User: The target is an ArsR family transcriptional regulator from Methanomicrobiales.

Target sequence: MRERLRRINLQRQMLTLITSKPGCTLQELFETYSESHRSWEIRYHLQWLVRHGVVALRPGPRAIHCYPTGKRLAC

Starting nanobody, numbered sequentially: QVQLVESGGSLVQPGGSLRLSCAASGRSTIIFNMGWFRQAPGKEREFVAAIGIFDGSTNYADSAKGRFTLSRDNTKNTVYLQMNSLKPDDTAVYYCAASADLLIGYRASSYNYWGQGTQVTVSS

Predicted starting complex, target first:
Amino acid sequence: MRERLRRINLQRQMLTLITSKPGCTLQELFETYSESHRSWEIRYHLQWLVRHGVVALRPGPRAIHCYPTGKRLAC
Amino acid sequence: QVQLVESGGSLVQPGGSLRLSCAASGRSTIIFNMGWFRQAPGKEREFVAAIGIFDGSTNYADSAKGRFTLSRDNTKNTVYLQMNSLKPDDTAVYYCAASADLLIGYRASSYNYWGQGTQVTVSS
């Protein structure tokens, strides 16, 4: 079943951003989508990407940084 | 492992103010949210407030809105609960809690780490 091929969703947009800018901060990620989405939506989809091993979060001195892992989203 | 240490609990008169602090240490796990719960004698532990560590977003129980303000100091891994206009019904042990989940939870089961509690007593 093709669940999402007919539209772009927030999860795929976030992964695209993180892939294009490895090491971007959580703040940068949230600022990018805060005008179009509520904080809980962004948090929900980021948690999904992290729990499924698609995105890794690494603590830094002043921020938490997002990295792609190379794992692809399921179609 | 994360250790949470609360401070600032005291005896105060109705209408008074208190500031609670909770410092997190010993981090080997990313903490996304910190918050406060309270438990009065004979009652269940109830949610008071929570704050997102990285974005500062706050959520308050109805009983806290307008009177309590939660803030953070990320340079010290500390959150503060400023409590104003205190009432006898605010008397409880206040527990600091921390979560490794990105979503802010309103139930105690959503929080992975807990402090030992600090007593707040509001009495004339």

Expert: All structures and binding outcomes here are computed predictions, not measurements.

User: What does D55E+L102N do to the nanobody?

Expert: It is predicted to bind worse. Originally, D55 in CDR2 forms a salt bridge with target R43, while L102 in CDR3 rests against target L46 and Q47 and hydrogen-bonds through its backbone to R43 and Q47. The mutant has no reliable pose. Lengthening the acid or making the leucine site polar could each be responsible.

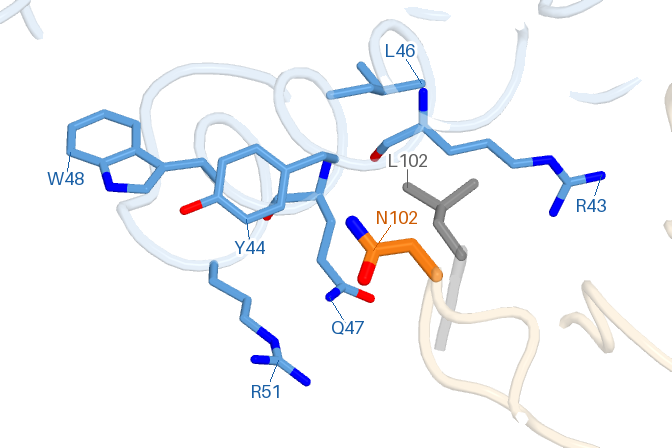
L102N laid onto the earlier pose near target R43, L46 and Q47, with the old side chain gray, the new one orange and target residues blue. Only one of the repeated predictions is pictured each time, with dashes for its possible hydrogen bonds; the text counts only contacts that most of the models share.

User: And D55S by itself?

Expert: Computed binding goes down, and the nanobody cannot be placed with confidence. Serine is short and uncharged, so it cannot reproduce the salt bridge to target R43, which suggests that this charge pair helps anchor CDR2.

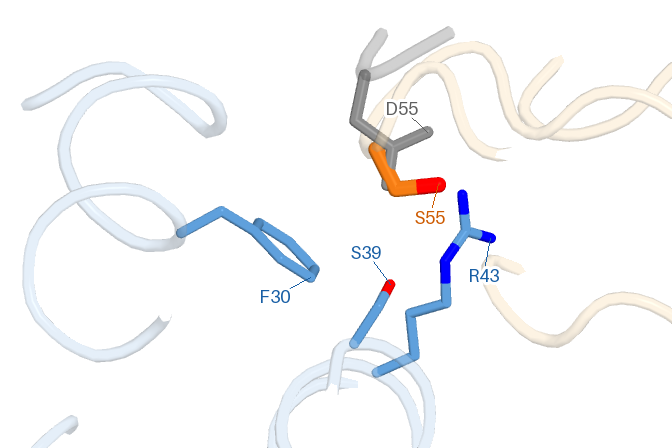
D55S laid onto the earlier pose, beside target F30, S39 and R43.

User: How does G52F+L102E fare?

Expert: The calculation disfavors it and finds no dependable pose. G52 in CDR2 only grazes target R43, and a phenyl ring may not fit there. Glutamate at 102 would also bring a charge against hydrophobic target L46. The two effects cannot be separated.

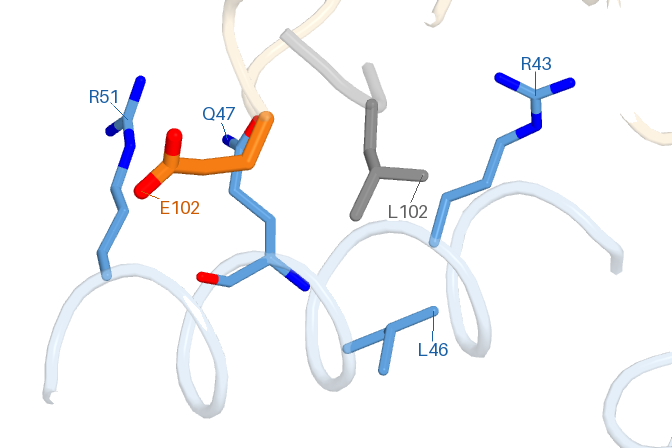
L102E laid onto the earlier pose, near target R43, L46, Q47 and R51.

User: What about D101S+L103T, both in CDR3?

Expert: This is a predicted loss. D101 forms a salt bridge with target R51, and L103 lies against target R43 and Y44. The mutant's placement is uncertain, but it gives up both a charge and some hydrophobic reach, and either might matter.

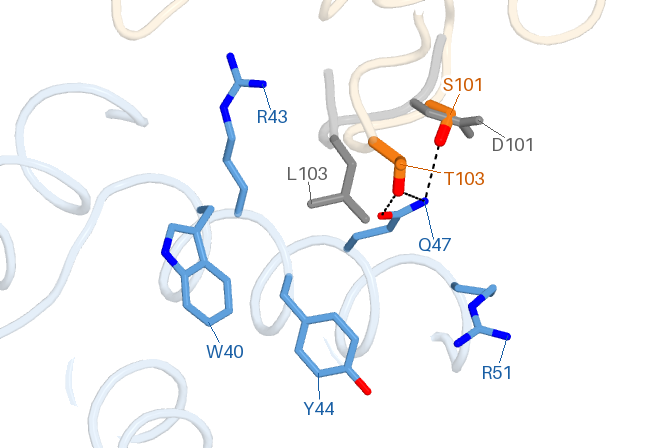
L103T and D101S with target R43, Y44, Q47 and R51.

User: What happens with L102I?

Expert: It is predicted to bind better and becomes the current lead. Isoleucine keeps the backbone hydrogen bond to target R43 and the contacts with L46 and Q47, and now also nestles against R43. The hydrogen bond to Q47 goes, as do the contacts of binder I30 with target P59 and binder F54 with R43. Branching closer to the backbone may suit this stretch of helix enough to outweigh those losses.

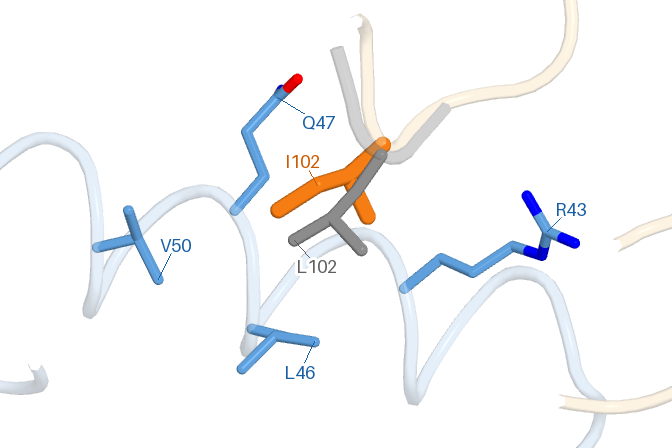
L102I among target R43, L46, Q47 and V50.

User: From there, what does I102L+R107S do?

Expert: Computed binding falls. Leucine regains the backbone hydrogen bond to target Q47 but loses the packing against R43. Position 107 in CDR3 has no persistent target contact as either residue, so the reversal at 102 is the likelier cause.

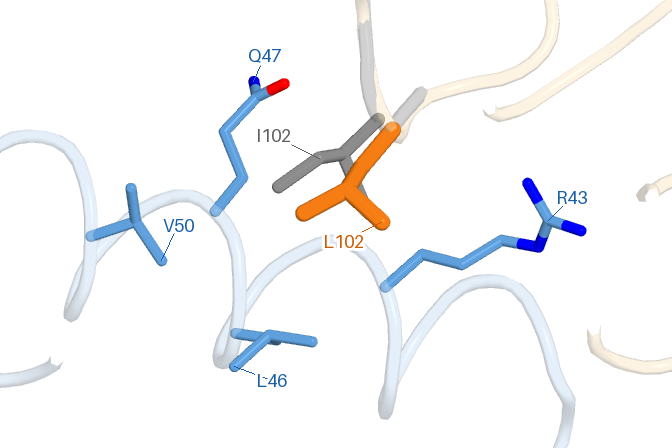
I102L beside target R43, L46, Q47 and V50.

User: How about F54L+L103N?

Expert: The predicted loss is large, with no trustworthy pose. In the current lead, F54 in CDR2 fills a hydrophobic patch of target L26, F30 and I64, and L103 touches target R43 and Q47. Shrinking one and making the other polar plausibly weakens the hold of both loops.

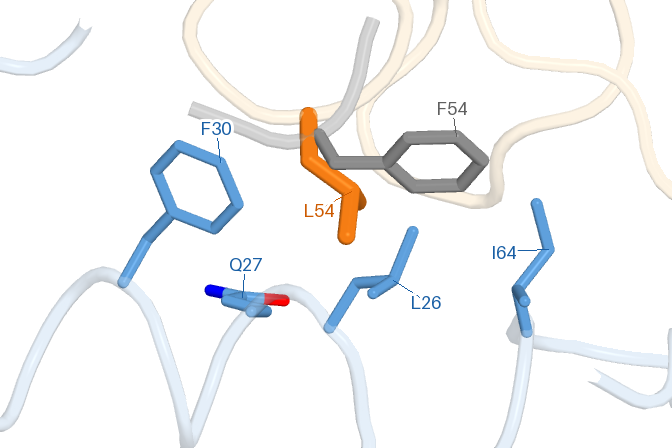
F54L with target L26, Q27, F30 and I64.

User: And A100R+L103M?

Expert: The calculation favors this pair, and both replacements pass into the current lead. Where L103 meets target R43 and Q47, M103 meets R43 and Y44, perhaps because its flexible chain settles well beside the aromatic ring. Position 100 in CDR3 has no lasting target contact before or after, though an indirect contribution remains possible.

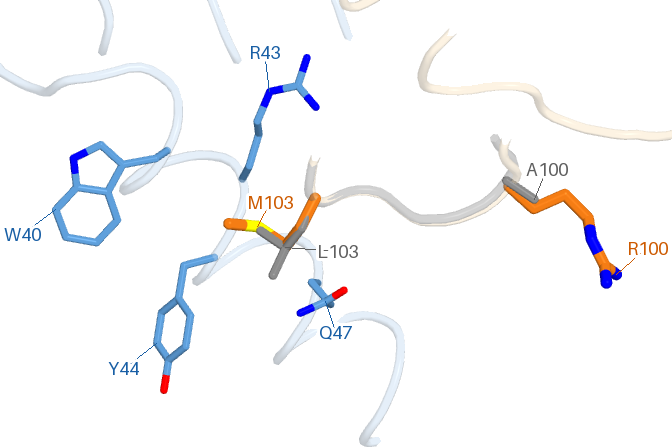
L103M and A100R with target W40, R43, Y44 and Q47.

User: What is the effect of F54R?

Expert: It is predicted to destabilize the complex severely, leaving no credible pose. The phenylalanine sits against target L26, F30 and I64. Arginine would put a positive charge on that greasy surface, close to target R43, so the site appears to need a nonpolar side chain.

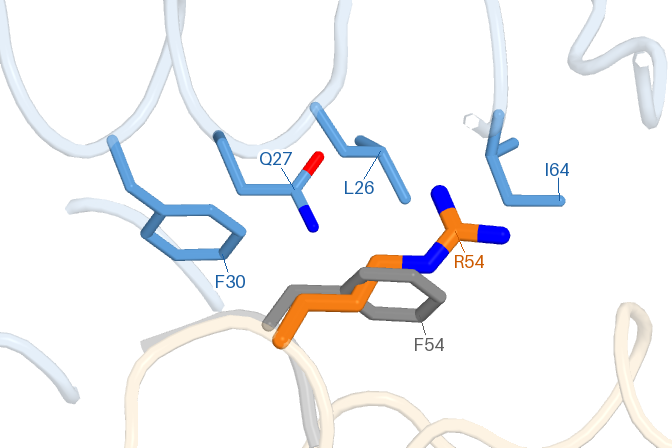
F54R laid onto the earlier pose, facing target L26, Q27, F30 and I64.

User: What about F32I+I104L?

Expert: Computed binding goes up, making this the current lead. In CDR1, F32 contacts target L26 and L57, whereas I32 contacts L26 and I64. In CDR3, L104 only brushes target R43, which I104 leans against, and binder M103 gains contact with target Q47. The hydrophobic side chains may fit together better, but neither replacement can be credited alone.

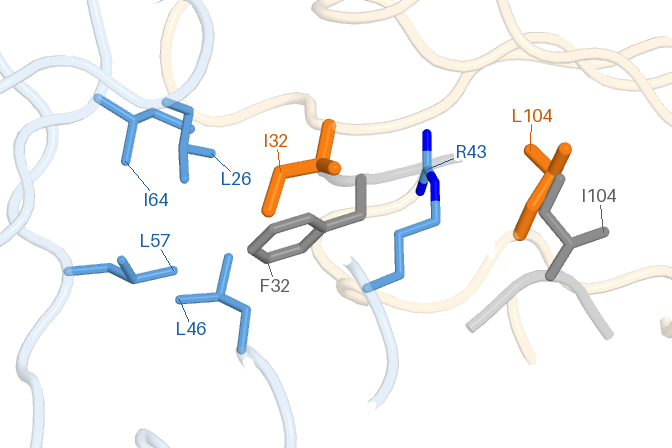
F32I and I104L with target L26, R43, L57 and I64.

User: Does I30F change anything?

Expert: Predicted binding is about the same, so the current lead keeps I30. Both side chains at this CDR1 position rest on target P59, and the larger ring finds no additional partner.

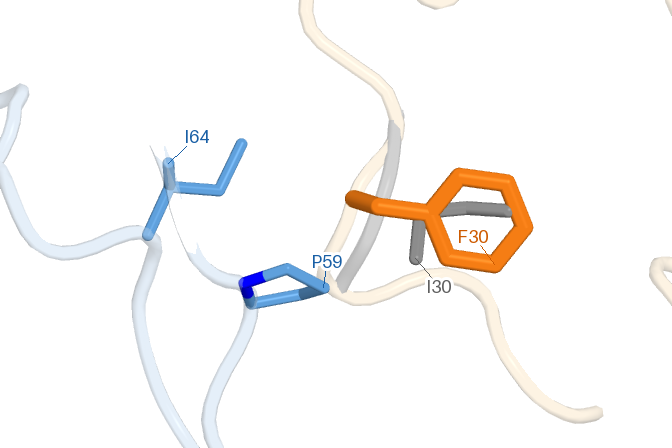
I30F beside target P59 and I64.

User: How does I102L+M103T do?

Expert: It is predicted to bind far worse. I102 in the current lead touches target R43, L46, Q47, V50 and L57. Leucine adds L26 and a backbone hydrogen bond to Q47, but loses packing with R43 and V50. M103 spans target R43, Y44 and Q47, while the shorter threonine scarcely reaches Q47. Binder I32, F54 and D55 also lose contact with target L26, I64 and F30, respectively, suggesting that the disturbance spreads beyond CDR3.

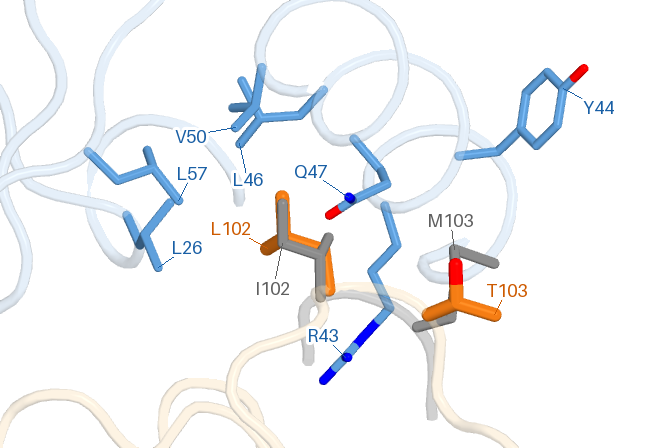
I102L and M103T with target L26, R43, Y44, L46, Q47, V50 and L57.

User: And I102L alone?

Expert: This too is a predicted loss, though a smaller one. Leucine hydrogen-bonds through its backbone to target R43 and Q47, but its packing narrows to L46 and Q47, and binder S57 loses its hydrogen bond to R43. Side-chain fit seems to count for more than the added backbone bond. The comparison also suggests that M103T deepens the previous mutant's loss.

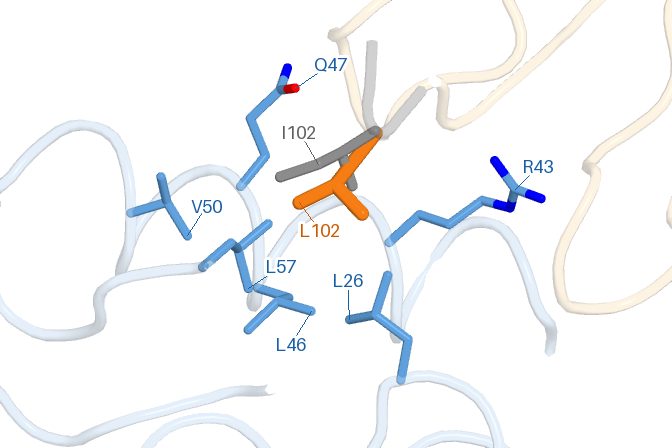
I102L among target R43, L46, Q47, V50 and L57.

User: What about I32L+I102L?

Expert: Computed binding drops sharply, further than with I102L alone. L32 only skims target L26, L57 and I64, where I32 sits firmly against L26 and I64, and L102 misses target V50 and L57. Binder I30 and F54 gain contacts with target R58 and R43, but F54 leaves target I64, D55 leaves target F30, and binder S57 loses its bond to R43. Isoleucine's shape appears to matter at both positions.

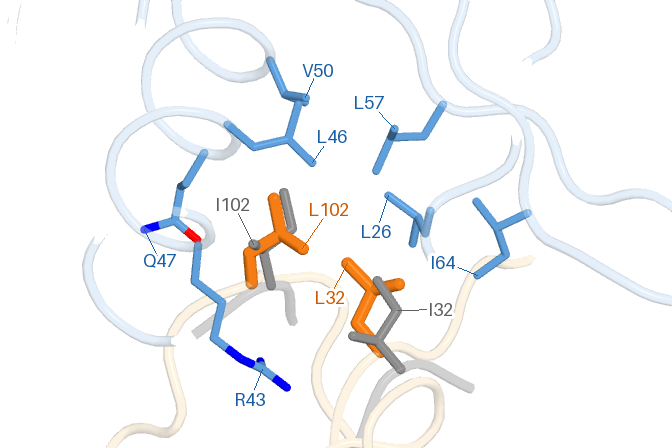
I102L and I32L with target L26, R43, L46, V50, L57 and I64.

User: What does M103H do?

Expert: The calculation strongly disfavors it and cannot settle on a pose. Methionine lies along target R43, Y44 and Q47. Histidine's rigid, polar ring probably cannot follow that surface as a flexible, nonpolar chain does.

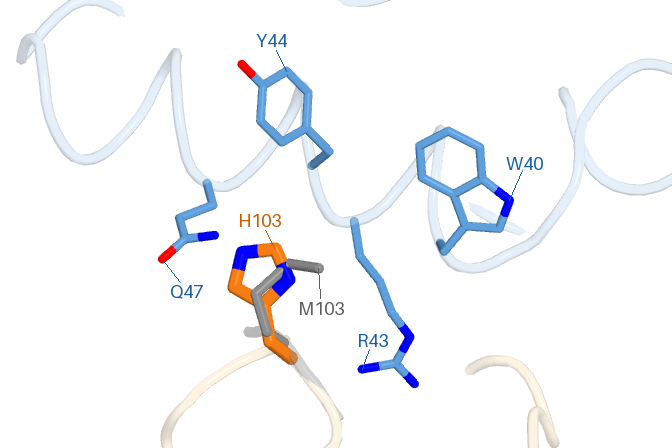
M103H laid onto the earlier pose, near target W40, R43, Y44 and Q47.

User: How about S57E+L104Y?

Expert: The pair is predicted to bind much worse. Binder S57 in CDR2 hydrogen-bonds to target S39 and R43, whereas glutamate merely touches S39 and forms no salt bridge with R43. Y104 makes fuller contact with R43 than L104 does. The lost hydrogen bonds are a plausible cause, although the bulky tyrosine may contribute.

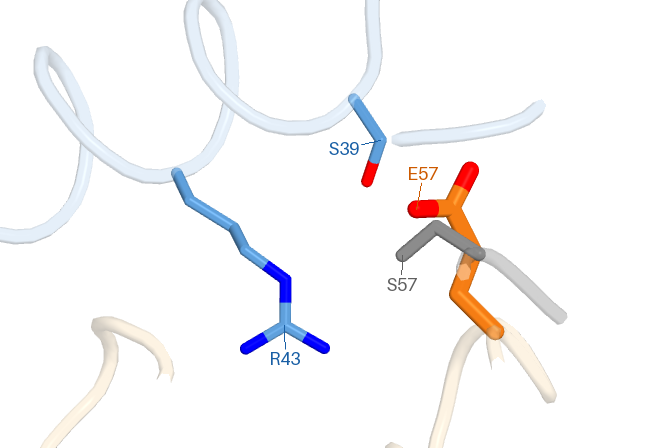
S57E beside target S39 and R43.

User: And N33Y+F54S?

Expert: The result is a large predicted loss, with no reliable placement. N33 in CDR1 hydrogen-bonds to target R43, and F54 covers target L26, Q27, F30 and I64. Tyrosine may be too big to preserve that bond, and serine would leave the patch largely bare.

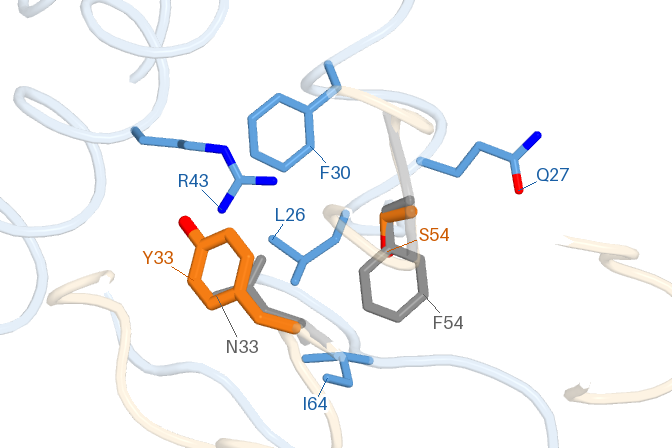
F54S and N33Y laid onto the earlier pose, with target L26, Q27, F30, R43 and I64.

User: What happens with I30S+I102Y?

Expert: Computed binding goes down steeply, and the pose becomes uncertain. Serine removes the hydrophobic side chain that meets target P59. Tyrosine may crowd the space that I102 occupies among target R43, L46, Q47, V50 and L57. Either could drive the loss.

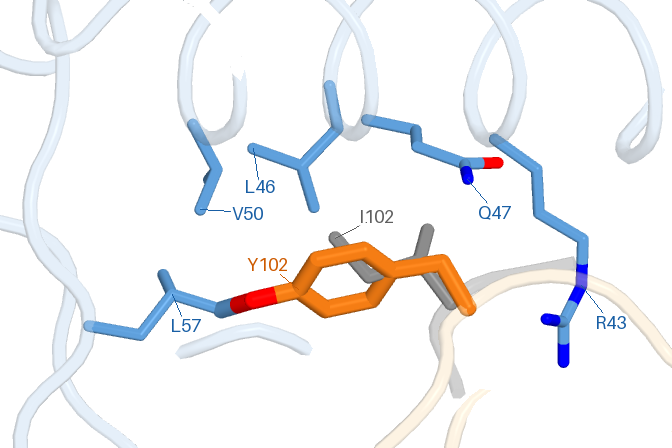
I102Y with target R43, L46, Q47, V50 and L57.

User: How does N33E+I102K fare?

Expert: It is predicted to destabilize the complex greatly, and no convincing pose emerges. Glutamate could in principle pair with target R43, but it is longer than the asparagine that bonds there. Lysine would bring a charge among target L46, V50 and L57, near the positive R43. Their separate effects are unknown.

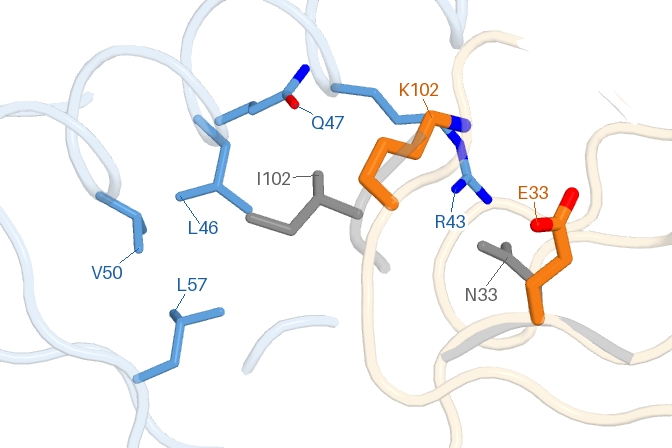
I102K and N33E laid onto the earlier pose, near target R43, L46, Q47, V50 and L57.

User: Which design is best overall?

Expert: The current lead, carrying F32I+A100R+L102I+L103M+I104L, is predicted to bind far better than the starting nanobody, and its interface is modelled with confidence.

Final sequence: QVQLVESGGSLVQPGGSLRLSCAASGRSTIIINMGWFRQAPGKEREFVAAIGIFDGSTNYADSAKGRFTLSRDNTKNTVYLQMNSLKPDDTAVYYCAASRDIMLGYRASSYNYWGQGTQVTVSS

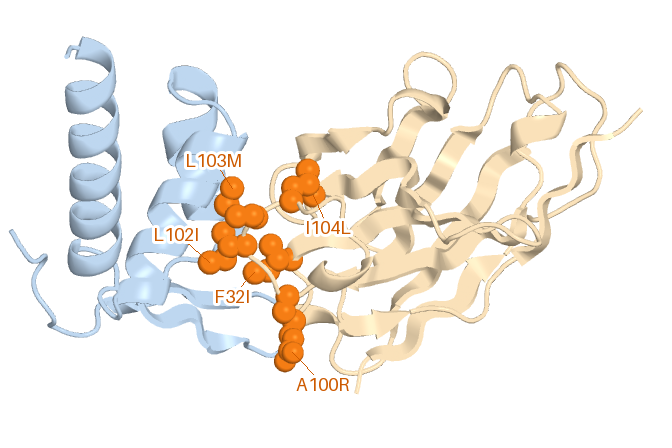
The final complex, with the target pale blue, the binder pale orange and side chains that differ from the start as orange spheres.

User: So what does this target want from a binder?

Expert: The predictions favor a polar network around target R43, flanked by closely fitted hydrophobic side chains. Binder D55 supplies the salt bridge to R43, N33 and S57 hydrogen-bond to it, and D55 and S57 also bond to target S39.

On one side, the calculation favors phenylalanine at binder 54, covering target L26, Q27, F30 and I64, with isoleucine at 32 alongside. On the other, it prefers isoleucine at 102, against target R43, L46, Q47, V50 and L57, and a flexible nonpolar residue such as methionine at 103, along R43, Y44 and Q47. At the edge, binder T29 bonds to the backbone of target G60 and touches P61 and R62, while binder position 30 accepts isoleucine or phenylalanine against P59.

The predictions argue against removing the charge at 55, or placing arginine at 54 or histidine at 103. They also disfavor leucine for isoleucine at 102, and apparently at 32, despite the identical size. Polar or charged residues at 102 and longer side chains at 33, 55 or 57 appear only in disfavored pairs, so those warnings are less certain.